# Shaping a nanobody against a DUF2605 protein

The target is a DUF2605 domain-containing protein from Cyanophyceae.

Target sequence: MNNSELLKQVLDPLLEDYHYWFDRSQELLESGPLEVISAADQSQLLAQVRDAQAELRAAESLYRLSENEVGIDPKLMAKWHRLLMACADLGLKYRQHRYPAE

Starting nanobody, numbered sequentially rather than by an antibody scheme: QVQLVESGGGLVQPGRSLRLSCAASGYTLSGVETAWYRQAPGKQRELVASIAPGGFTNYADSVKGRFTISRDNGKNTVYLQMNSLKPEDTAVYYCNVDWDDYWGQGTQVTVSS

Co-folded model of the target and the binder:
Amino acid sequence: MNNSELLKQVLDPLLEDYHYWFDRSQELLESGPLEVISAADQSQLLAQVRDAQAELRAAESLYRLSENEVGIDPKLMAKWHRLLMACADLGLKYRQHRYPAE
Amino acid sequence: QVQLVESGGGLVQPGRSLRLSCAASGYTLSGVETAWYRQAPGKQRELVASIAPGGFTNYADSVKGRFTISRDNGKNTVYLQMNSLKPEDTAVYYCNVDWDDYWGQGTQVTVSS
């Protein structure tokens, strides 16, 4: 397996998940005040998601221009991964909150 | 029209295993997040496990190490492998797609000696 194929095998699924979670989180965070998170934390998380989406688009463009030969900065990906986990946690709390005890 | 059909539930003794399936029609699972929820009588519906389009998984603390979510894109089906079952796992299990209100009918899992 050459470098391009290895990077695609590792990075493409991660990029797909970053896009998915950030896009869904943006939609949720923009939908109005959420009961499961303070207004201040909601505003901060939305700003972080928007910043990450811009970073992700730029990094992904460079990755694709290199024909998948040049990867993405691990420190940047670590930041996105931490944000992804926060977004996933928000999604869990949001869906759980909609279905209280019978 | 989206349909989600859960199957694989049943009555089992503690310590045994079950595998739940959620087969989807009218919707392609490979591009969206799919999750398993459960609801016991008198309790709120809670997330059990989720799997994202790229394969990122998340689990409730109560099931980590015992349950595994997986997806077969060729069959458009999501699975929940439940090992080391406990009486507190007794619930109706539902699958859910794309953070939406698409839910299956549920499948009963009962763990009792």

Nothing here is measured at the bench; both the structures and the effects on binding are computed predictions.

## CDR1 and the flanks of CDR2

The first mutant, G31R, ranks higher than the starting design and becomes the parent sequence. Glycine and arginine at this CDR1 position both only graze target Tyr20. Elsewhere, binder Phe56 gains packing against target Trp21, while the losses include the salt bridge from binder Glu33 to target Arg95. The contacts do not clearly explain the gain.

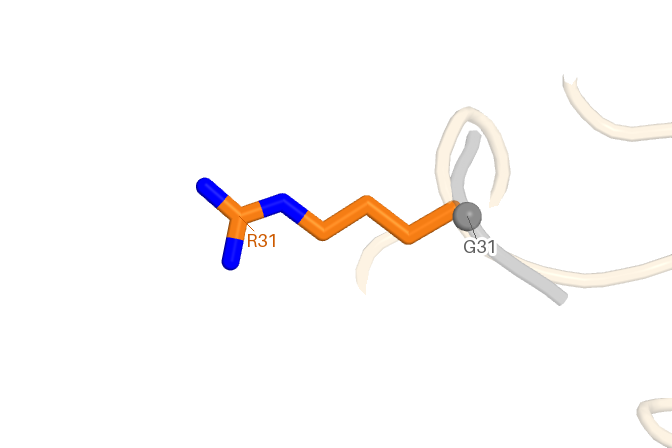
G31R, with the old side chain gray and the new one orange; target residues, blue in close-ups, are too distant to be drawn here. Throughout, dashed lines are the polar contacts of just the one model drawn; a bond that most other predictions lack is treated as absent in the text.

T57I, in CDR2, is predicted to boost binding and is carried forward. Neither threonine nor isoleucine makes a lasting contact with the target, so the interface offers no direct explanation.

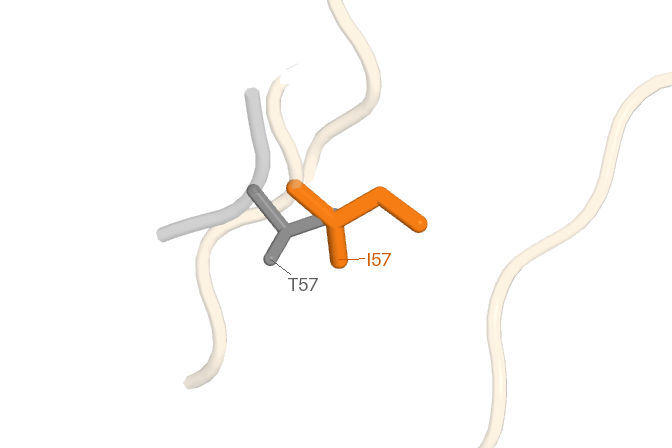
T57I, with no target residue near enough to be drawn.

With A52G/N58Q, also in CDR2, the modelled interaction gets stronger, and both substitutions join the parent sequence. Ala52 rests against target Asp17 and Trp21, which glycine only brushes, while Gln58 just reaches target Ala88 where asparagine has no stable partner. Binder Glu33 recovers its contacts with target Trp21 and Arg95, and framework Leu47 meets target Leu92. Removing the methyl may let the surfaces settle together, though neither substitution is tested alone.

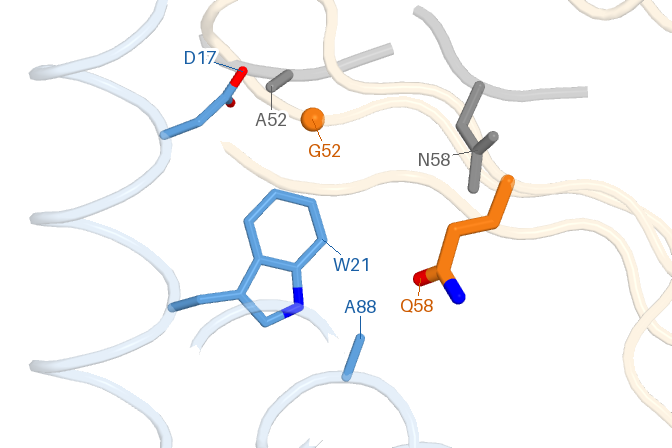
A52G/N58Q with target Asp17, Trp21 and Ala88.

## Acidic side chains facing the target's arginines

E33S, in CDR1, is predicted to diminish binding sharply and is discarded. Serine keeps the backbone hydrogen bond to target Tyr20 and the packing against Tyr20 and Trp21, and even adds a hydrogen bond to Tyr20. Being short and neutral, however, it cannot replace the salt bridge to target Arg95, which also loses its hydrogen bond with binder Asn96. Leaving that arginine short of partners is the likely cost.

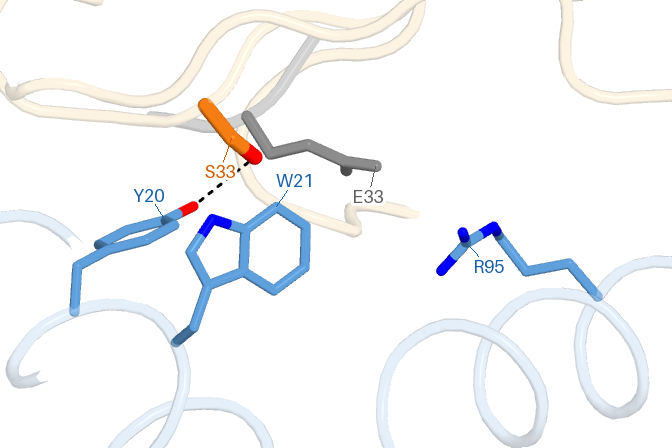
E33S with target Tyr20, Trp21 and Arg95.

The CDR3 mutant D98L ranks far lower than the parent sequence. Asp98 forms a salt bridge with target Arg24 and a hydrogen bond with Tyr20. Leucine retains the backbone bond to Arg24 and lies against target Trp21 and Arg95, but nonpolar contact appears to be a poor exchange for the carboxylate.

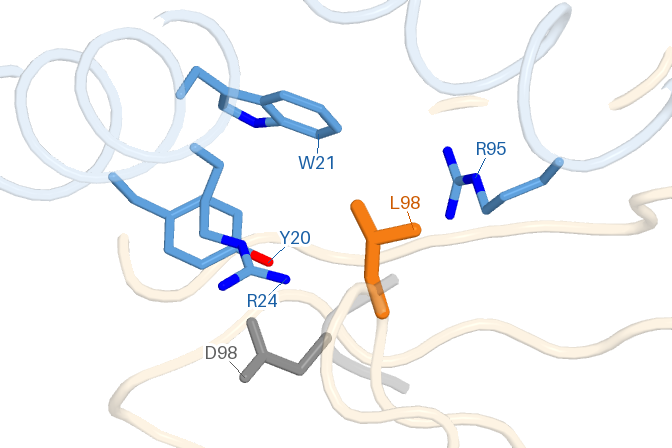
D98L with target Tyr20, Trp21, Arg24 and Arg95.

## Around target Asp17 and Arg95

S30Q/G55K leaves predicted binding about the same and is not kept. In CDR1, either residue at position 30 only skims target Glu16. In CDR2, Lys55 preserves glycine's backbone hydrogen bond to target Asp17 and adds contact with Pro13. There seems to be room for a side chain here, although the pair brings no net benefit.

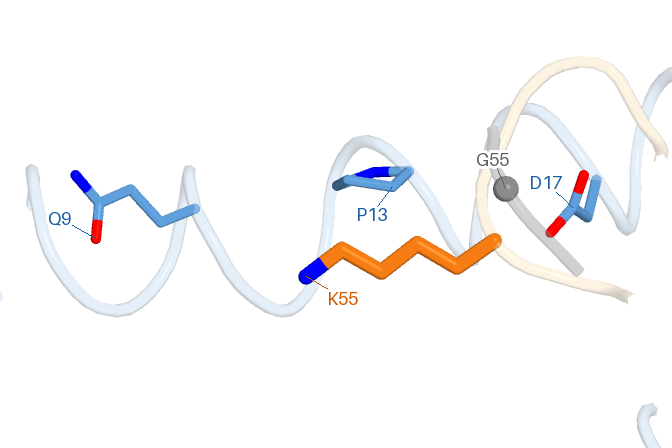
G55K with target Gln9, Pro13 and Asp17.

A35H, at the end of CDR1, makes the modelled interaction much weaker. Ala35 lies at the edge of contact with target Arg95, and the histidine mutant cannot be placed reliably on the target at all. The ring may be too large for this spot, but there are no dependable new contacts to confirm that.

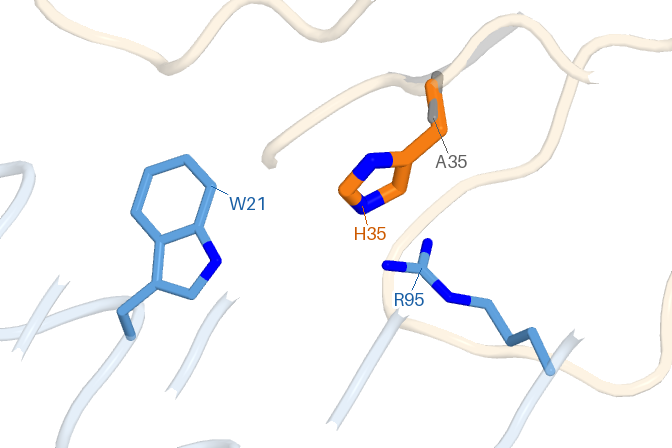
A35H laid onto the parent sequence's pose, with target Trp21 and Arg95.

In CDR2, G54N ranks far lower. Gly54 offers just a backbone hydrogen bond to target Asp17. Asparagine keeps it, adds hydrogen bonds to Glu16 and Asp17, and presses against both residues and Pro13. But the nanobody shifts, and binder Val32, Glu33 and Leu47 lose their respective interactions with target Tyr20, Arg95 and Leu92. The local gains apparently come at the expense of the wider fit.

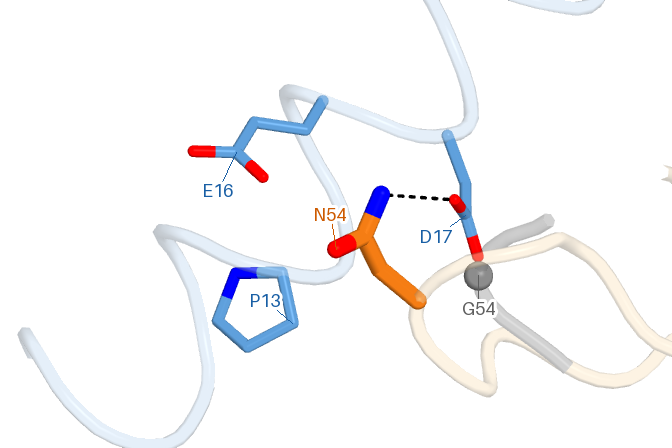
G54N with target Pro13, Glu16 and Asp17.

N96L, in CDR3, is predicted to diminish binding. The asparagine amide hydrogen-bonds to target Arg95, whereas leucine, similar in size but nonpolar, hardly engages it. Binder Trp99 also comes away from that arginine. The missing polar partner plausibly accounts for the decline.

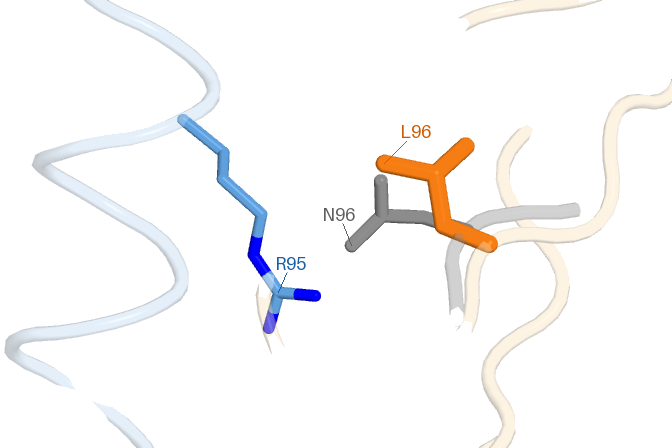
N96L with target Arg95.

G55A/Q58N ranks about level with the parent sequence, which stays as it is. Ala55 maintains the backbone bond to target Asp17, and the return to Asn58 gives up only a glancing contact with target Ala88. Binder Trp99 gains contacts with target Arg24 and Ser25, without evident benefit.

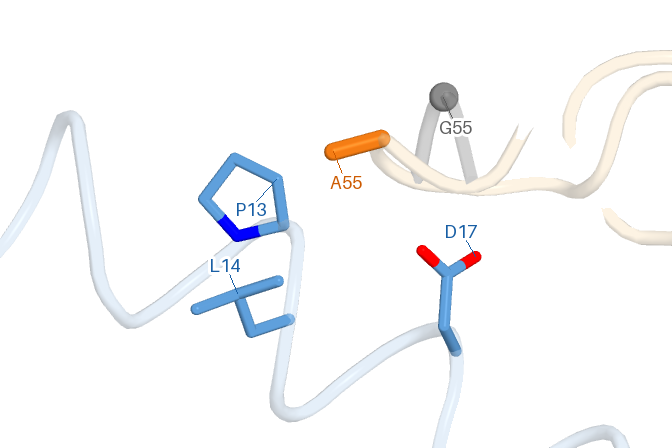
G55A with target Pro13, Leu14 and Asp17.

## CDR3 against target Arg24

The modelled interaction gets far weaker with D98F/W99H. Phe98 lies against target Arg24, Gly91 and Arg95 but makes none of the aspartate's polar bonds. Trp99 spans target Arg24, Leu28, Gly91 and Arg95, bridging two helices, whereas the smaller histidine engages only Arg24, albeit with hydrogen bonds. Since replacing Asp98 is already costly in D98L, the histidine's share is uncertain.

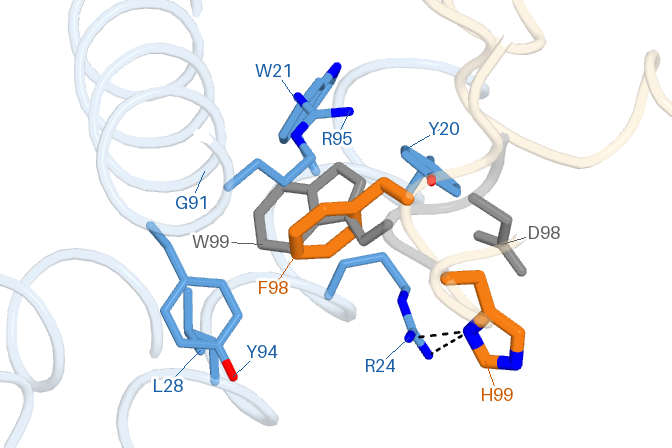
D98F/W99H with target Tyr20, Trp21, Arg24, Leu28, Gly91, Tyr94 and Arg95.

G55Y/W99D is predicted to diminish binding greatly. Tyr55 keeps the backbone bond to target Asp17, covers Pro13 and Leu14, and hydrogen-bonds to the backbone of Gln9. Asp99 pairs with target Arg24 and bonds to Tyr20, but gives up the indole's reach across the helices, and binder Asn96 loses its bond to target Arg95. Loss of the tryptophan is a reasonable suspect, though the bulky tyrosine could contribute.

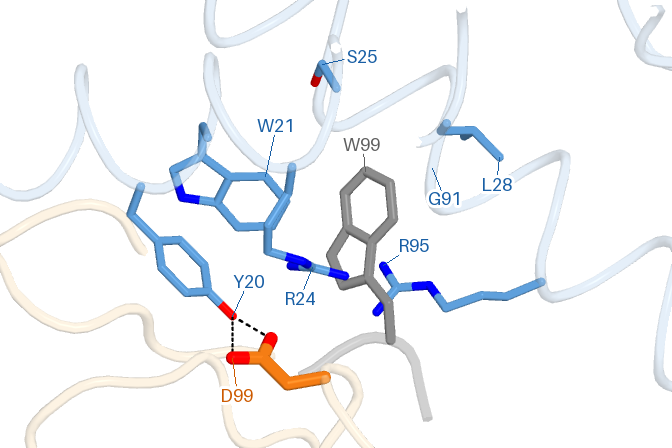
W99D with target Tyr20, Trp21, Arg24, Ser25, Leu28, Gly91 and Arg95.

## The loops along target Asp17, Tyr20 and Trp21

G52T, in CDR2, ranks far below the parent sequence. Threonine hydrogen-bonds to target Asp17 and packs against Asp17 and Trp21, which glycine scarcely meets. Meanwhile binder Gly55 loses its backbone bond to Asp17, Glu33 its salt bridge to target Arg95, and Leu47 its contact with target Leu92. Those Glu33 and Leu47 contacts are the ones that appear with A52G/N58Q, suggesting that bulk at position 52 interferes with seating.

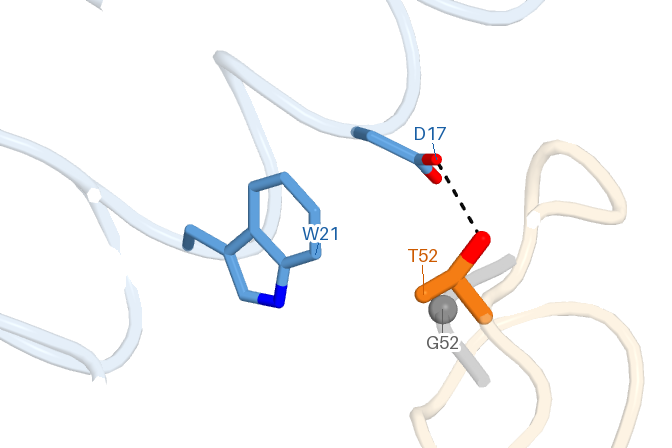
G52T with target Asp17 and Trp21.

With V32K, in CDR1, the modelled interaction gets weaker. Valine sits against target Tyr20, while lysine makes only marginal contact, and binder Phe56 slips off target Trp21. A compact hydrophobic side chain probably suits the tyrosine ring better than a flexible, charged one.

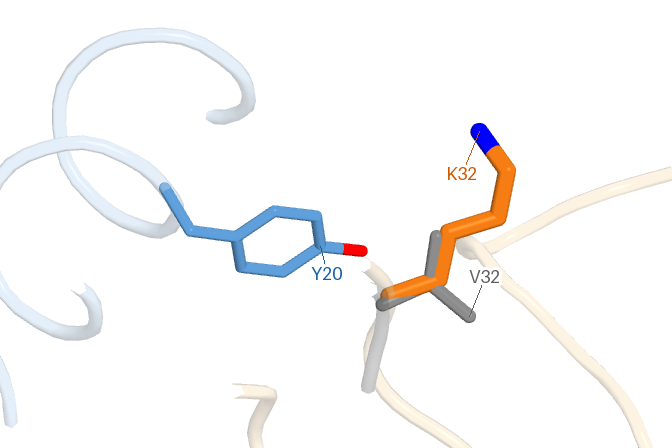
V32K with target Tyr20.

F56Y/D98E, spanning CDR2 and CDR3, ranks much lower. Tyr56 retains the phenylalanine's contacts with target Asp17, His81, Leu84 and Met85 but loses Trp21. Glu98 has the aspartate's charge yet holds no steady contact, forfeiting target Tyr20 and Arg24. This suggests that length matters as well as charge at position 98, although the two substitutions cannot be separated.

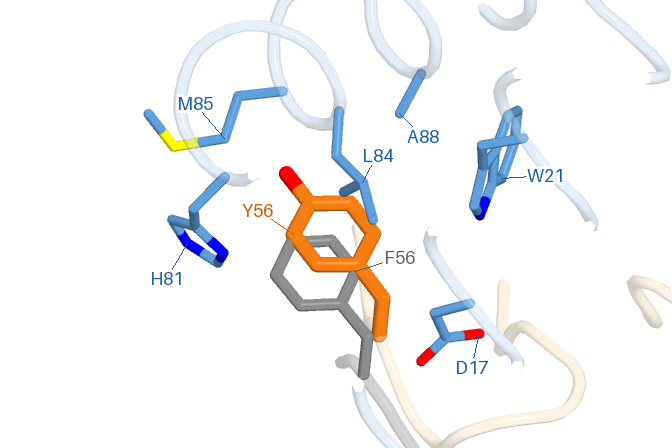
F56Y with target Asp17, Trp21, His81, Leu84, Met85 and Ala88.

G55A/D101F is predicted to boost binding, and both substitutions are kept. Ala55 preserves the backbone bond to target Asp17. In CDR3, Phe101 gives up the aspartate's salt bridge to target Arg98 and only grazes Arg24. The new contacts lie elsewhere: framework Gln39 bonds to the backbone of target Pro100, binder Phe56 reaches target Ala88, and binder Trp99 gains target Tyr20 while leaving Arg95. The neutral result for G55A/Q58N hints that D101F matters, perhaps through a small rearrangement, but no mutant isolates it.

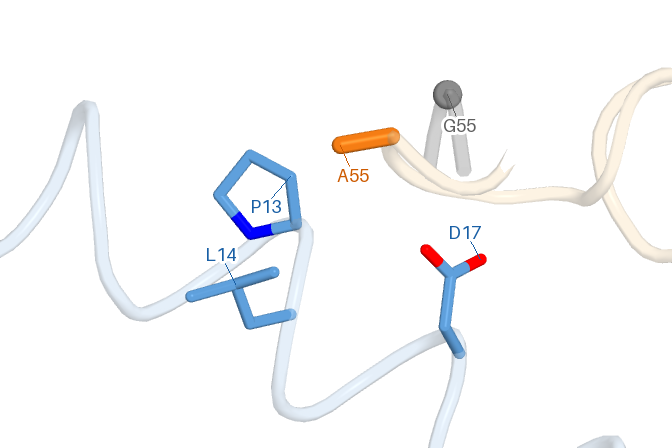
G55A with target Pro13, Leu14 and Asp17.

## The whole interface

The best design carries G31R/A52G/G55A/T57I/N58Q/D101F. It ranks far higher than the starting nanobody, and its interface is predicted with confidence.

Final sequence: QVQLVESGGGLVQPGRSLRLSCAASGYTLSRVETAWYRQAPGKQRELVASIGPGAFIQYADSVKGRFTISRDNGKNTVYLQMNSLKPEDTAVYYCNVDWDFYWGQGTQVTVSS

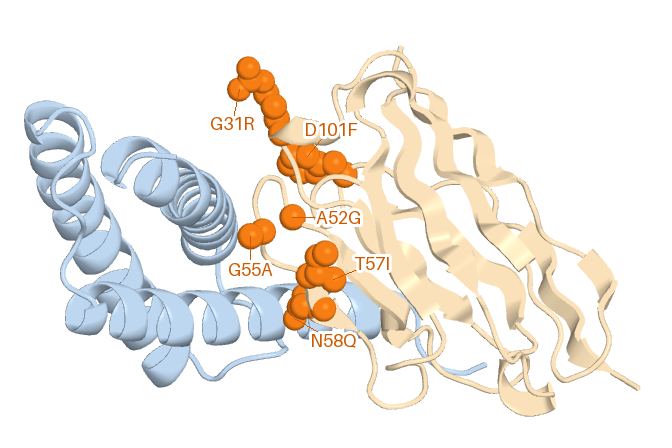
The final complex, with the target pale blue, the binder pale orange and the side chains that differ from the start as orange spheres.

The predictions favor a binder that covers target Tyr20 and Trp21 while giving Arg24 and Arg95 well-placed polar partners. On the nanobody, that means glutamate at 33 and asparagine at 96 for Arg95, and the short aspartate at 98 for Arg24 and Tyr20. Hydrophobic cover comes from a compact valine at 32 and the rings of Phe56 and Trp99, although those rings are changed only in double mutants. Framework Tyr37, Gln39, Gln44, Arg45, Leu47 and Trp103, none of them varied, extend the interface along the target's C-terminal end.

Near target Asp17, the predictions favor backbone hydrogen bonds from CDR2, with glycine at binder positions 52 and 54 and more latitude at 55. They argue against enlarging those glycines or Ala35, putting lysine at 32, or removing the polar partners of target Arg24 and Arg95. An added local contact is not favored when it unseats the rest of the interface.